A nanobody against a Verrucomicrobiota tetratricopeptide repeat protein

The surface this nanobody covers is formed mostly by neighbouring helices of the target, a tetratricopeptide repeat protein from Verrucomicrobiota. It mixes small and hydrophobic side chains with aromatic and charged ones. All structures and outcomes described here are model predictions, and none comes from an experiment.

Target sequence: MTEDELQNLIEDATADYALGETDSALAKLTRASSTAPQSFEAWHALAEVNFSIRQLDAALAAGDRAHALRPTDLFINTTLSRIWMERGDKARAEHYGAQAKIQSWKEQLQNPPEPDARASI

Starting nanobody: QVQLVESGGGPVEAGGSLRLSCAASGRDFDYADMAWFRQAPGKEREFLSVLFIGLGLTSIADSVKGRFTMSRDPAKITVYLQMNGLKPEDTAVYYCAATVSGGAGSLVPSETYTDWGQGTQVTVSS

Residues are numbered sequentially along each chain, not by an antibody scheme. At the start, the binder's CDR2 lays Phe52, Leu55, Leu57 and Ser59 across the target's first helices. CDR3 meets target Ala18 and Leu19, while binder Tyr31 and Arg72 reach target Phe75, Thr78 and Arg82. Each variant is built on the running best, initially this design.

In simulations of the complex, the CDR3 variant L107R binds far more favorably than the running best. Arginine keeps leucine's contact and backbone hydrogen bond with target Ala18, and binder Ala104 gains a backbone hydrogen bond with target Ser52. The new side chain finds no new partner, so the benefit may come from how the loop settles. L107R is carried forward.

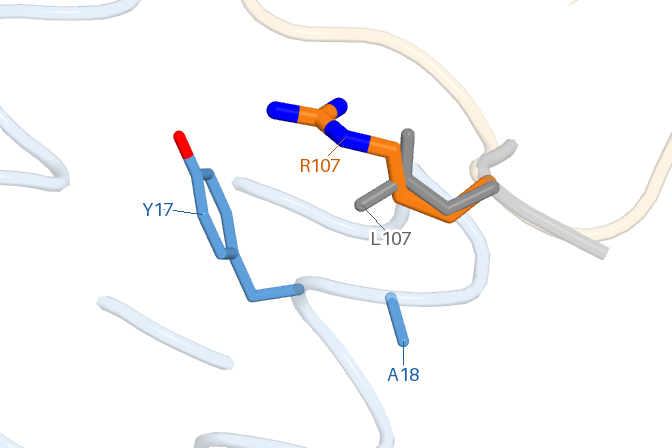
L107R near target Tyr17 and Ala18, with the old side chain gray, the new one orange and the target's residues blue. Here and below, any dashes link polar atoms that lie close in one sampled model; some don't hold up in repeat predictions, and the text doesn't count them.

With Y31A in CDR1, predicted binding comes out about equal to the running best. Tyrosine rests against target Thr78, whereas alanine makes no lasting contact, and binder Leu57 also loses touch with target Glu41. The ring apparently contributes little, though Tyr31 stays.

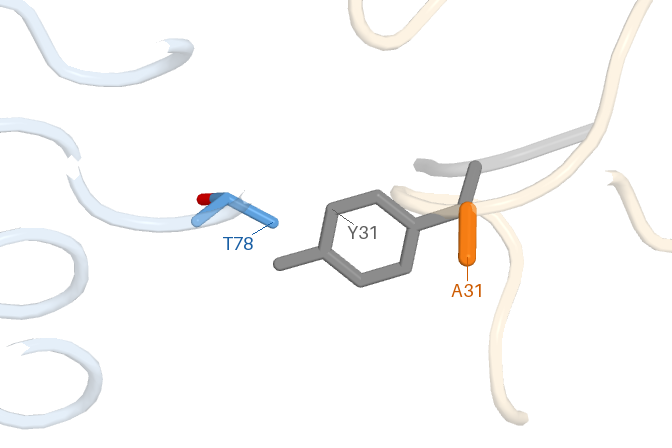
Y31A beside target Thr78.

Relative to the running best, S106F in CDR3 weakens the modelled association. Phenylalanine extends serine's contact with target Leu19 to Gly20. Binder Val108 gains contact and a backbone hydrogen bond with target Ala18, and binder Ile53 meets target Phe75. However, the Ala104 bond to target Ser52 disappears, as do the contacts of binder Arg107 with Ala18 and Leu57 with Glu41. The ring may cost more by rearranging the loop than it adds, and Ser106 stays.

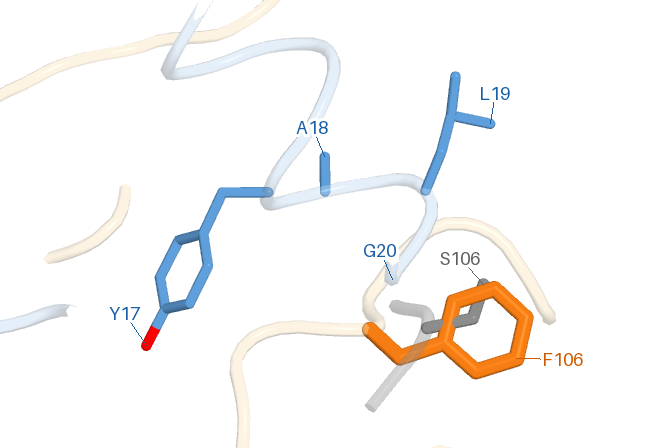
S106F with target Tyr17, Ala18, Leu19 and Gly20.

The variant combining L55M and L57R in CDR2 is predicted to bind more favorably than the running best. Methionine keeps leucine's contacts with target Ala45 and Glu48 and trades His44 for Tyr17. At position 57, leucine's contact with target Glu41 gives way to an arginine that lies along Ile10 and hydrogen-bonds to Thr14. A flexible hydrophobic chain and a long chain with a polar tip plausibly suit this mixed surface, but neither can be credited alone. Both are carried forward.

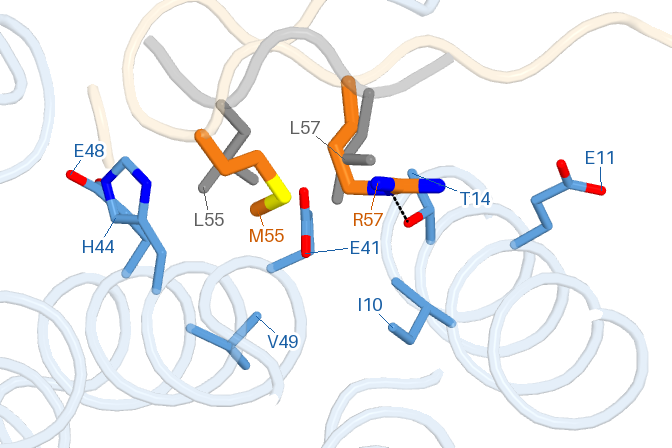
L55M and L57R among target Ile10, Glu11, Thr14, Glu41, His44, Glu48 and Val49.

With I53L in CDR2, computed binding is about the same as for the running best. Isoleucine only grazes target Phe75, and leucine sits more fully against it. That closer hydrophobic contact brings no evident benefit, so Ile53 stays.

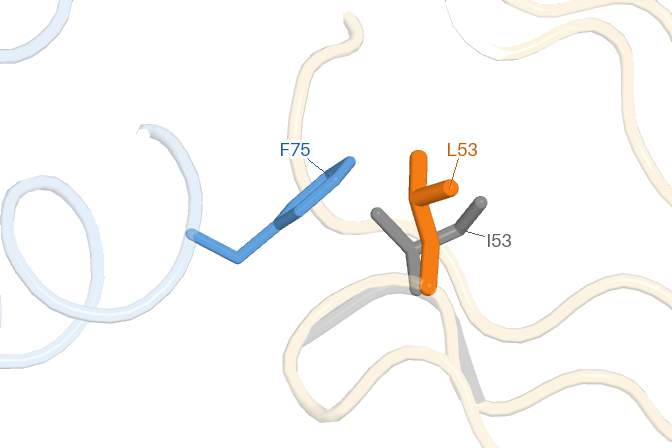
I53L next to target Phe75.

R57S weakens the predicted association relative to the running best. Serine still hydrogen-bonds to target Thr14 and nestles against it, but it does not reach Ile10. The hydrogen bond alone seems insufficient to replace arginine, which is retained.

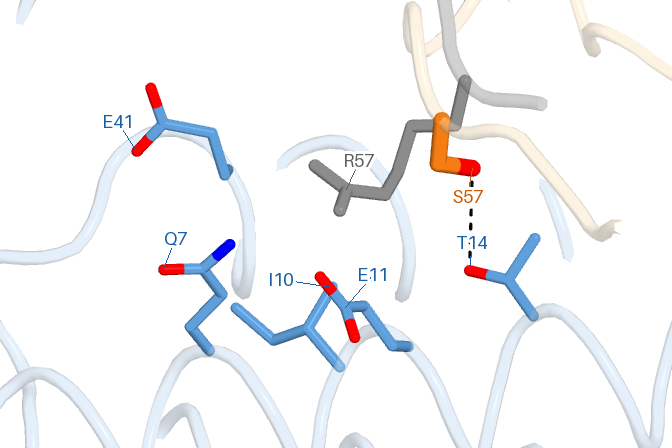
R57S with target Gln7, Ile10, Glu11, Thr14 and Glu41.

In the modelled complex, the CDR2 variant G56W binds about as favorably as the running best. Glycine has no persistent target contact, while tryptophan leans on target Phe75. There is evidently room for a large ring, but it earns nothing, and Gly56 stays.

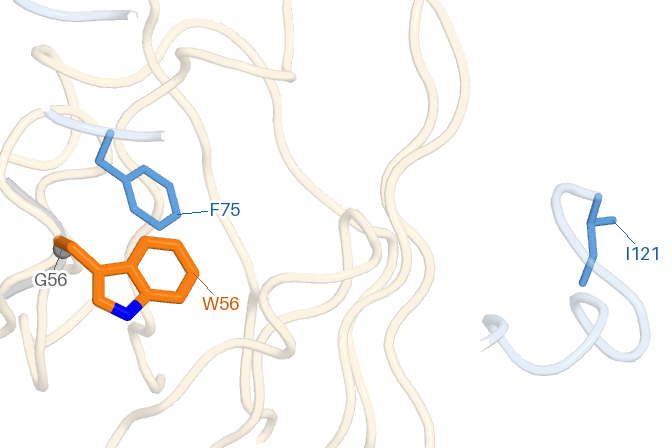
G56W with target Phe75 and Ile121.

With I53P and S106A together, predicted binding comes out weaker than for the running best. Proline brushes target Phe75 as isoleucine does, and alanine keeps serine's contact with target Leu19. Binder Tyr31 gains Phe75, and binder Val108 gains Leu19 and a backbone hydrogen bond with target Ala18. These contacts do not explain the decline. Proline's backbone constraint or the missing serine hydroxyl could be responsible, and neither change is kept.

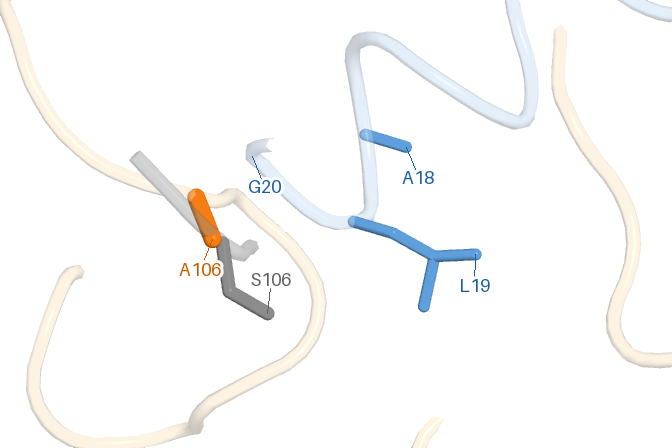
S106A with target Ala18, Leu19 and Gly20.

Relative to the running best, F52Q in CDR2 greatly weakens the predicted association. Phenylalanine lies across target Thr14, Tyr17 and Ala18, and with glutamine the binder cannot be placed reliably on the target. A flexible polar amide is probably a poor substitute for a flat hydrophobic ring on this stretch of helix. Phe52 stays.

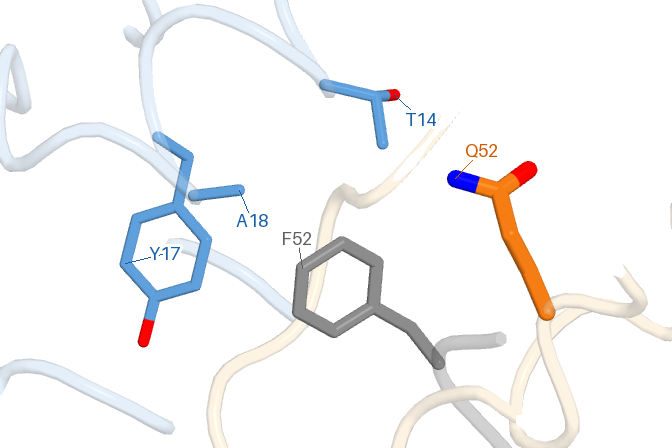
F52Q with target Thr14, Tyr17 and Ala18.

In simulations, the R57N variant binds about as favorably as the running best. Asparagine gives up target Ile10 but touches and hydrogen-bonds to Thr14, and binder Met55 gains contact with target His44. Neither a positive charge nor the Ile10 contact therefore seems essential. Serine makes the same direct contacts yet fares worse, a difference those contacts leave unexplained. Arg57 stays.

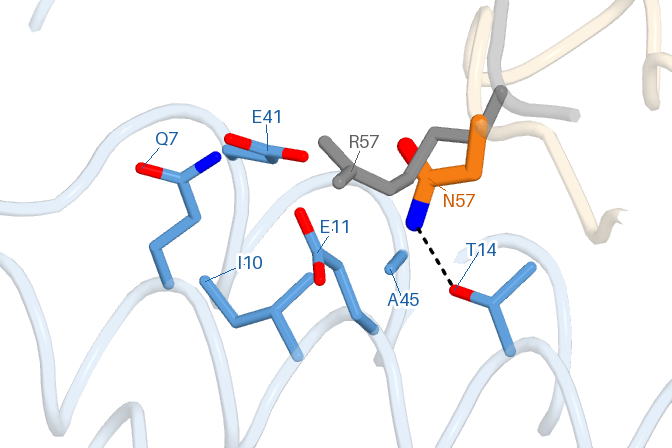
R57N among target Gln7, Ile10, Glu11, Thr14, Glu41 and Ala45.

With G105N in CDR3, expected binding is roughly level with the running best. Glycine skims target Tyr17, Ala18 and Gly20, and asparagine skims only Tyr17 and Gly20. The binder's Gly103 backbone and Arg107 gain hydrogen bonds to Tyr17, which Arg107 also rests against, but the Ala104 bond to target Ser52 is lost. The gains and the loss may cancel, and Gly105 stays.

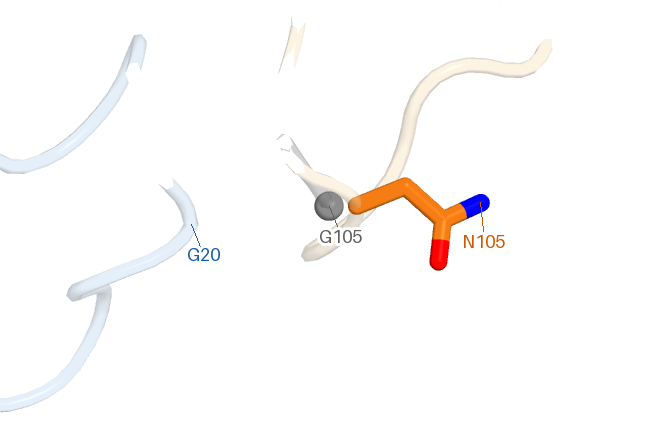
G105N beside target Gly20.

Pairing R57S with A104F in CDR3 weakens the modelled association relative to the running best. Serine again holds target Thr14 without reaching Ile10. Phenylalanine meets target Ile53 in place of alanine's backbone bond with Ser52, and the binder shifts on the target. Since R57S is unfavorable alone, the decline cannot be pinned on A104F. Neither change is kept.

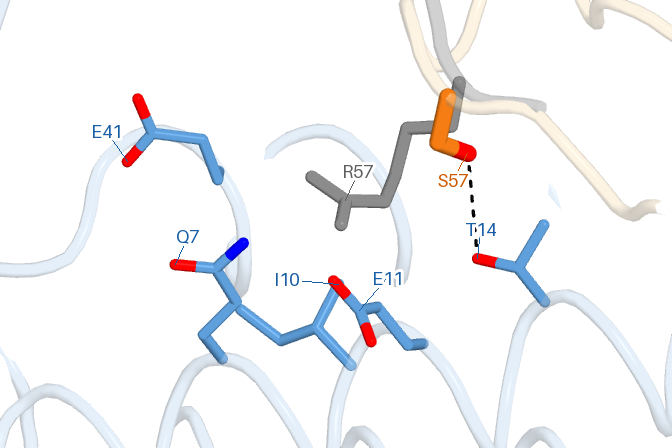
R57S, from the variant that also has A104F, with target Gln7, Ile10, Glu11, Thr14 and Glu41.

The I53S variant is computed to bind about as favorably as the running best. Serine, like isoleucine, makes only glancing contact with target Phe75. Together with I53L, this suggests that the position does not depend on a hydrophobic side chain. Ile53 stays.

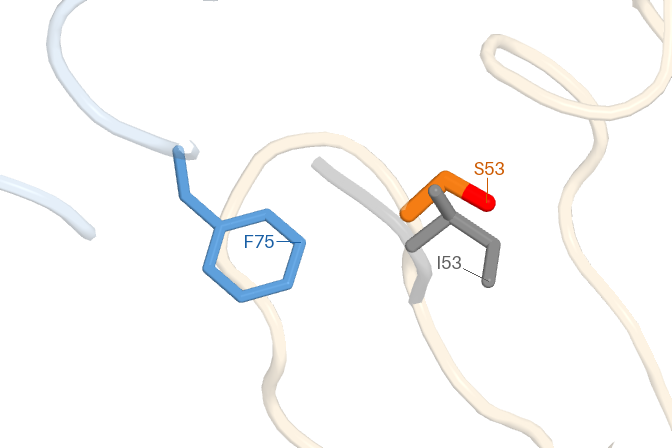
I53S next to target Phe75.

With G54V in CDR2, predicted binding comes out stronger than for the running best. Valine preserves glycine's backbone hydrogen bond to target His44 and adds contacts with Glu48, Thr78 and Thr79. Its compact branched side chain probably fills a space between helices, against the threonines and the nonpolar stem of the glutamate. G54V is carried forward.

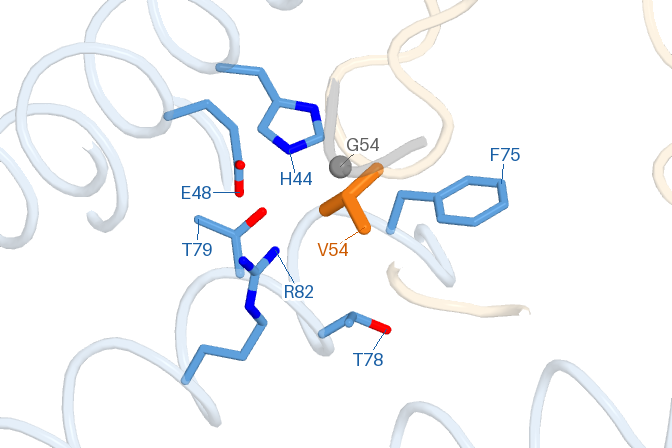
G54V among target His44, Glu48, Phe75, Thr78, Thr79 and Arg82.

Relative to the running best, R57Y sharply weakens the predicted association. Tyrosine touches target Ile10, Glu11, Thr14 and Glu41, but it hydrogen-bonds to Gln7 instead of Thr14, and binder Val54 loses target Thr78. Despite its wider contact, the rigid ring may nudge CDR2 out of position. Arg57 stays.

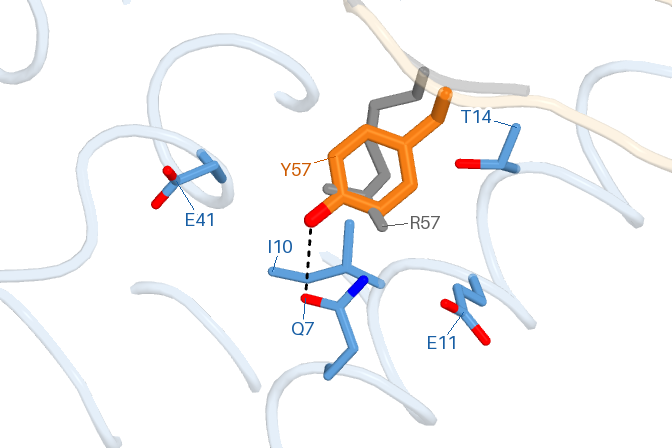
R57Y with target Gln7, Ile10, Glu11, Thr14 and Glu41.

The best design overall carries G54V, L55M, L57R and L107R. It is predicted to bind far more favorably than the start, and its interface is modelled with confidence.

Final nanobody: QVQLVESGGGPVEAGGSLRLSCAASGRDFDYADMAWFRQAPGKEREFLSVLFIVMGRTSIADSVKGRFTMSRDPAKITVYLQMNGLKPEDTAVYYCAATVSGGAGSRVPSETYTDWGQGTQVTVSS

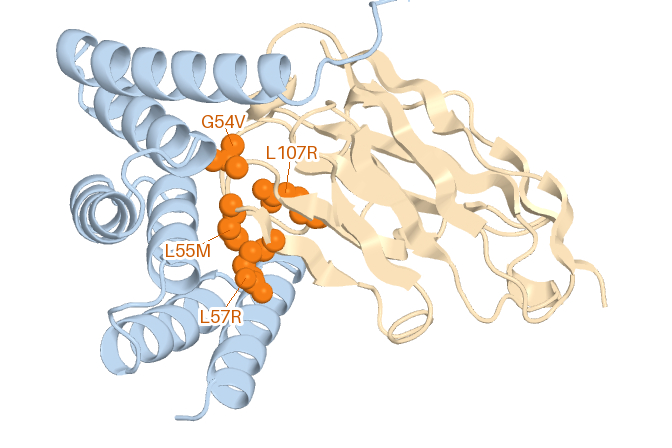
The final complex, with the target pale blue, the binder pale orange and side chains that differ from the start as orange spheres.

Against this target, the predictions favor an interface centred on CDR2. They support an aromatic ring at binder position 52 over target Thr14, Tyr17 and Ala18, and a compact hydrophobic valine at 54 against target Glu48, Thr78 and Thr79. Methionine at 55 does well alongside arginine at 57, whose hydrogen bond to target Thr14 asparagine can supply with a similar outcome. In CDR3, they favor arginine over leucine at 107 and serine at 106, with the backbone bonded to target Ala18 and Ser52.

Binder positions 31, 53, 56 and 105 accept the single changes tried without predicted gain. The predictions argue against glutamine at 52, serine or tyrosine at 57, phenylalanine at 106, and proline at 53 combined with alanine at 106. Added bulk is favored where it appears to fill a gap and leaves the existing contacts intact.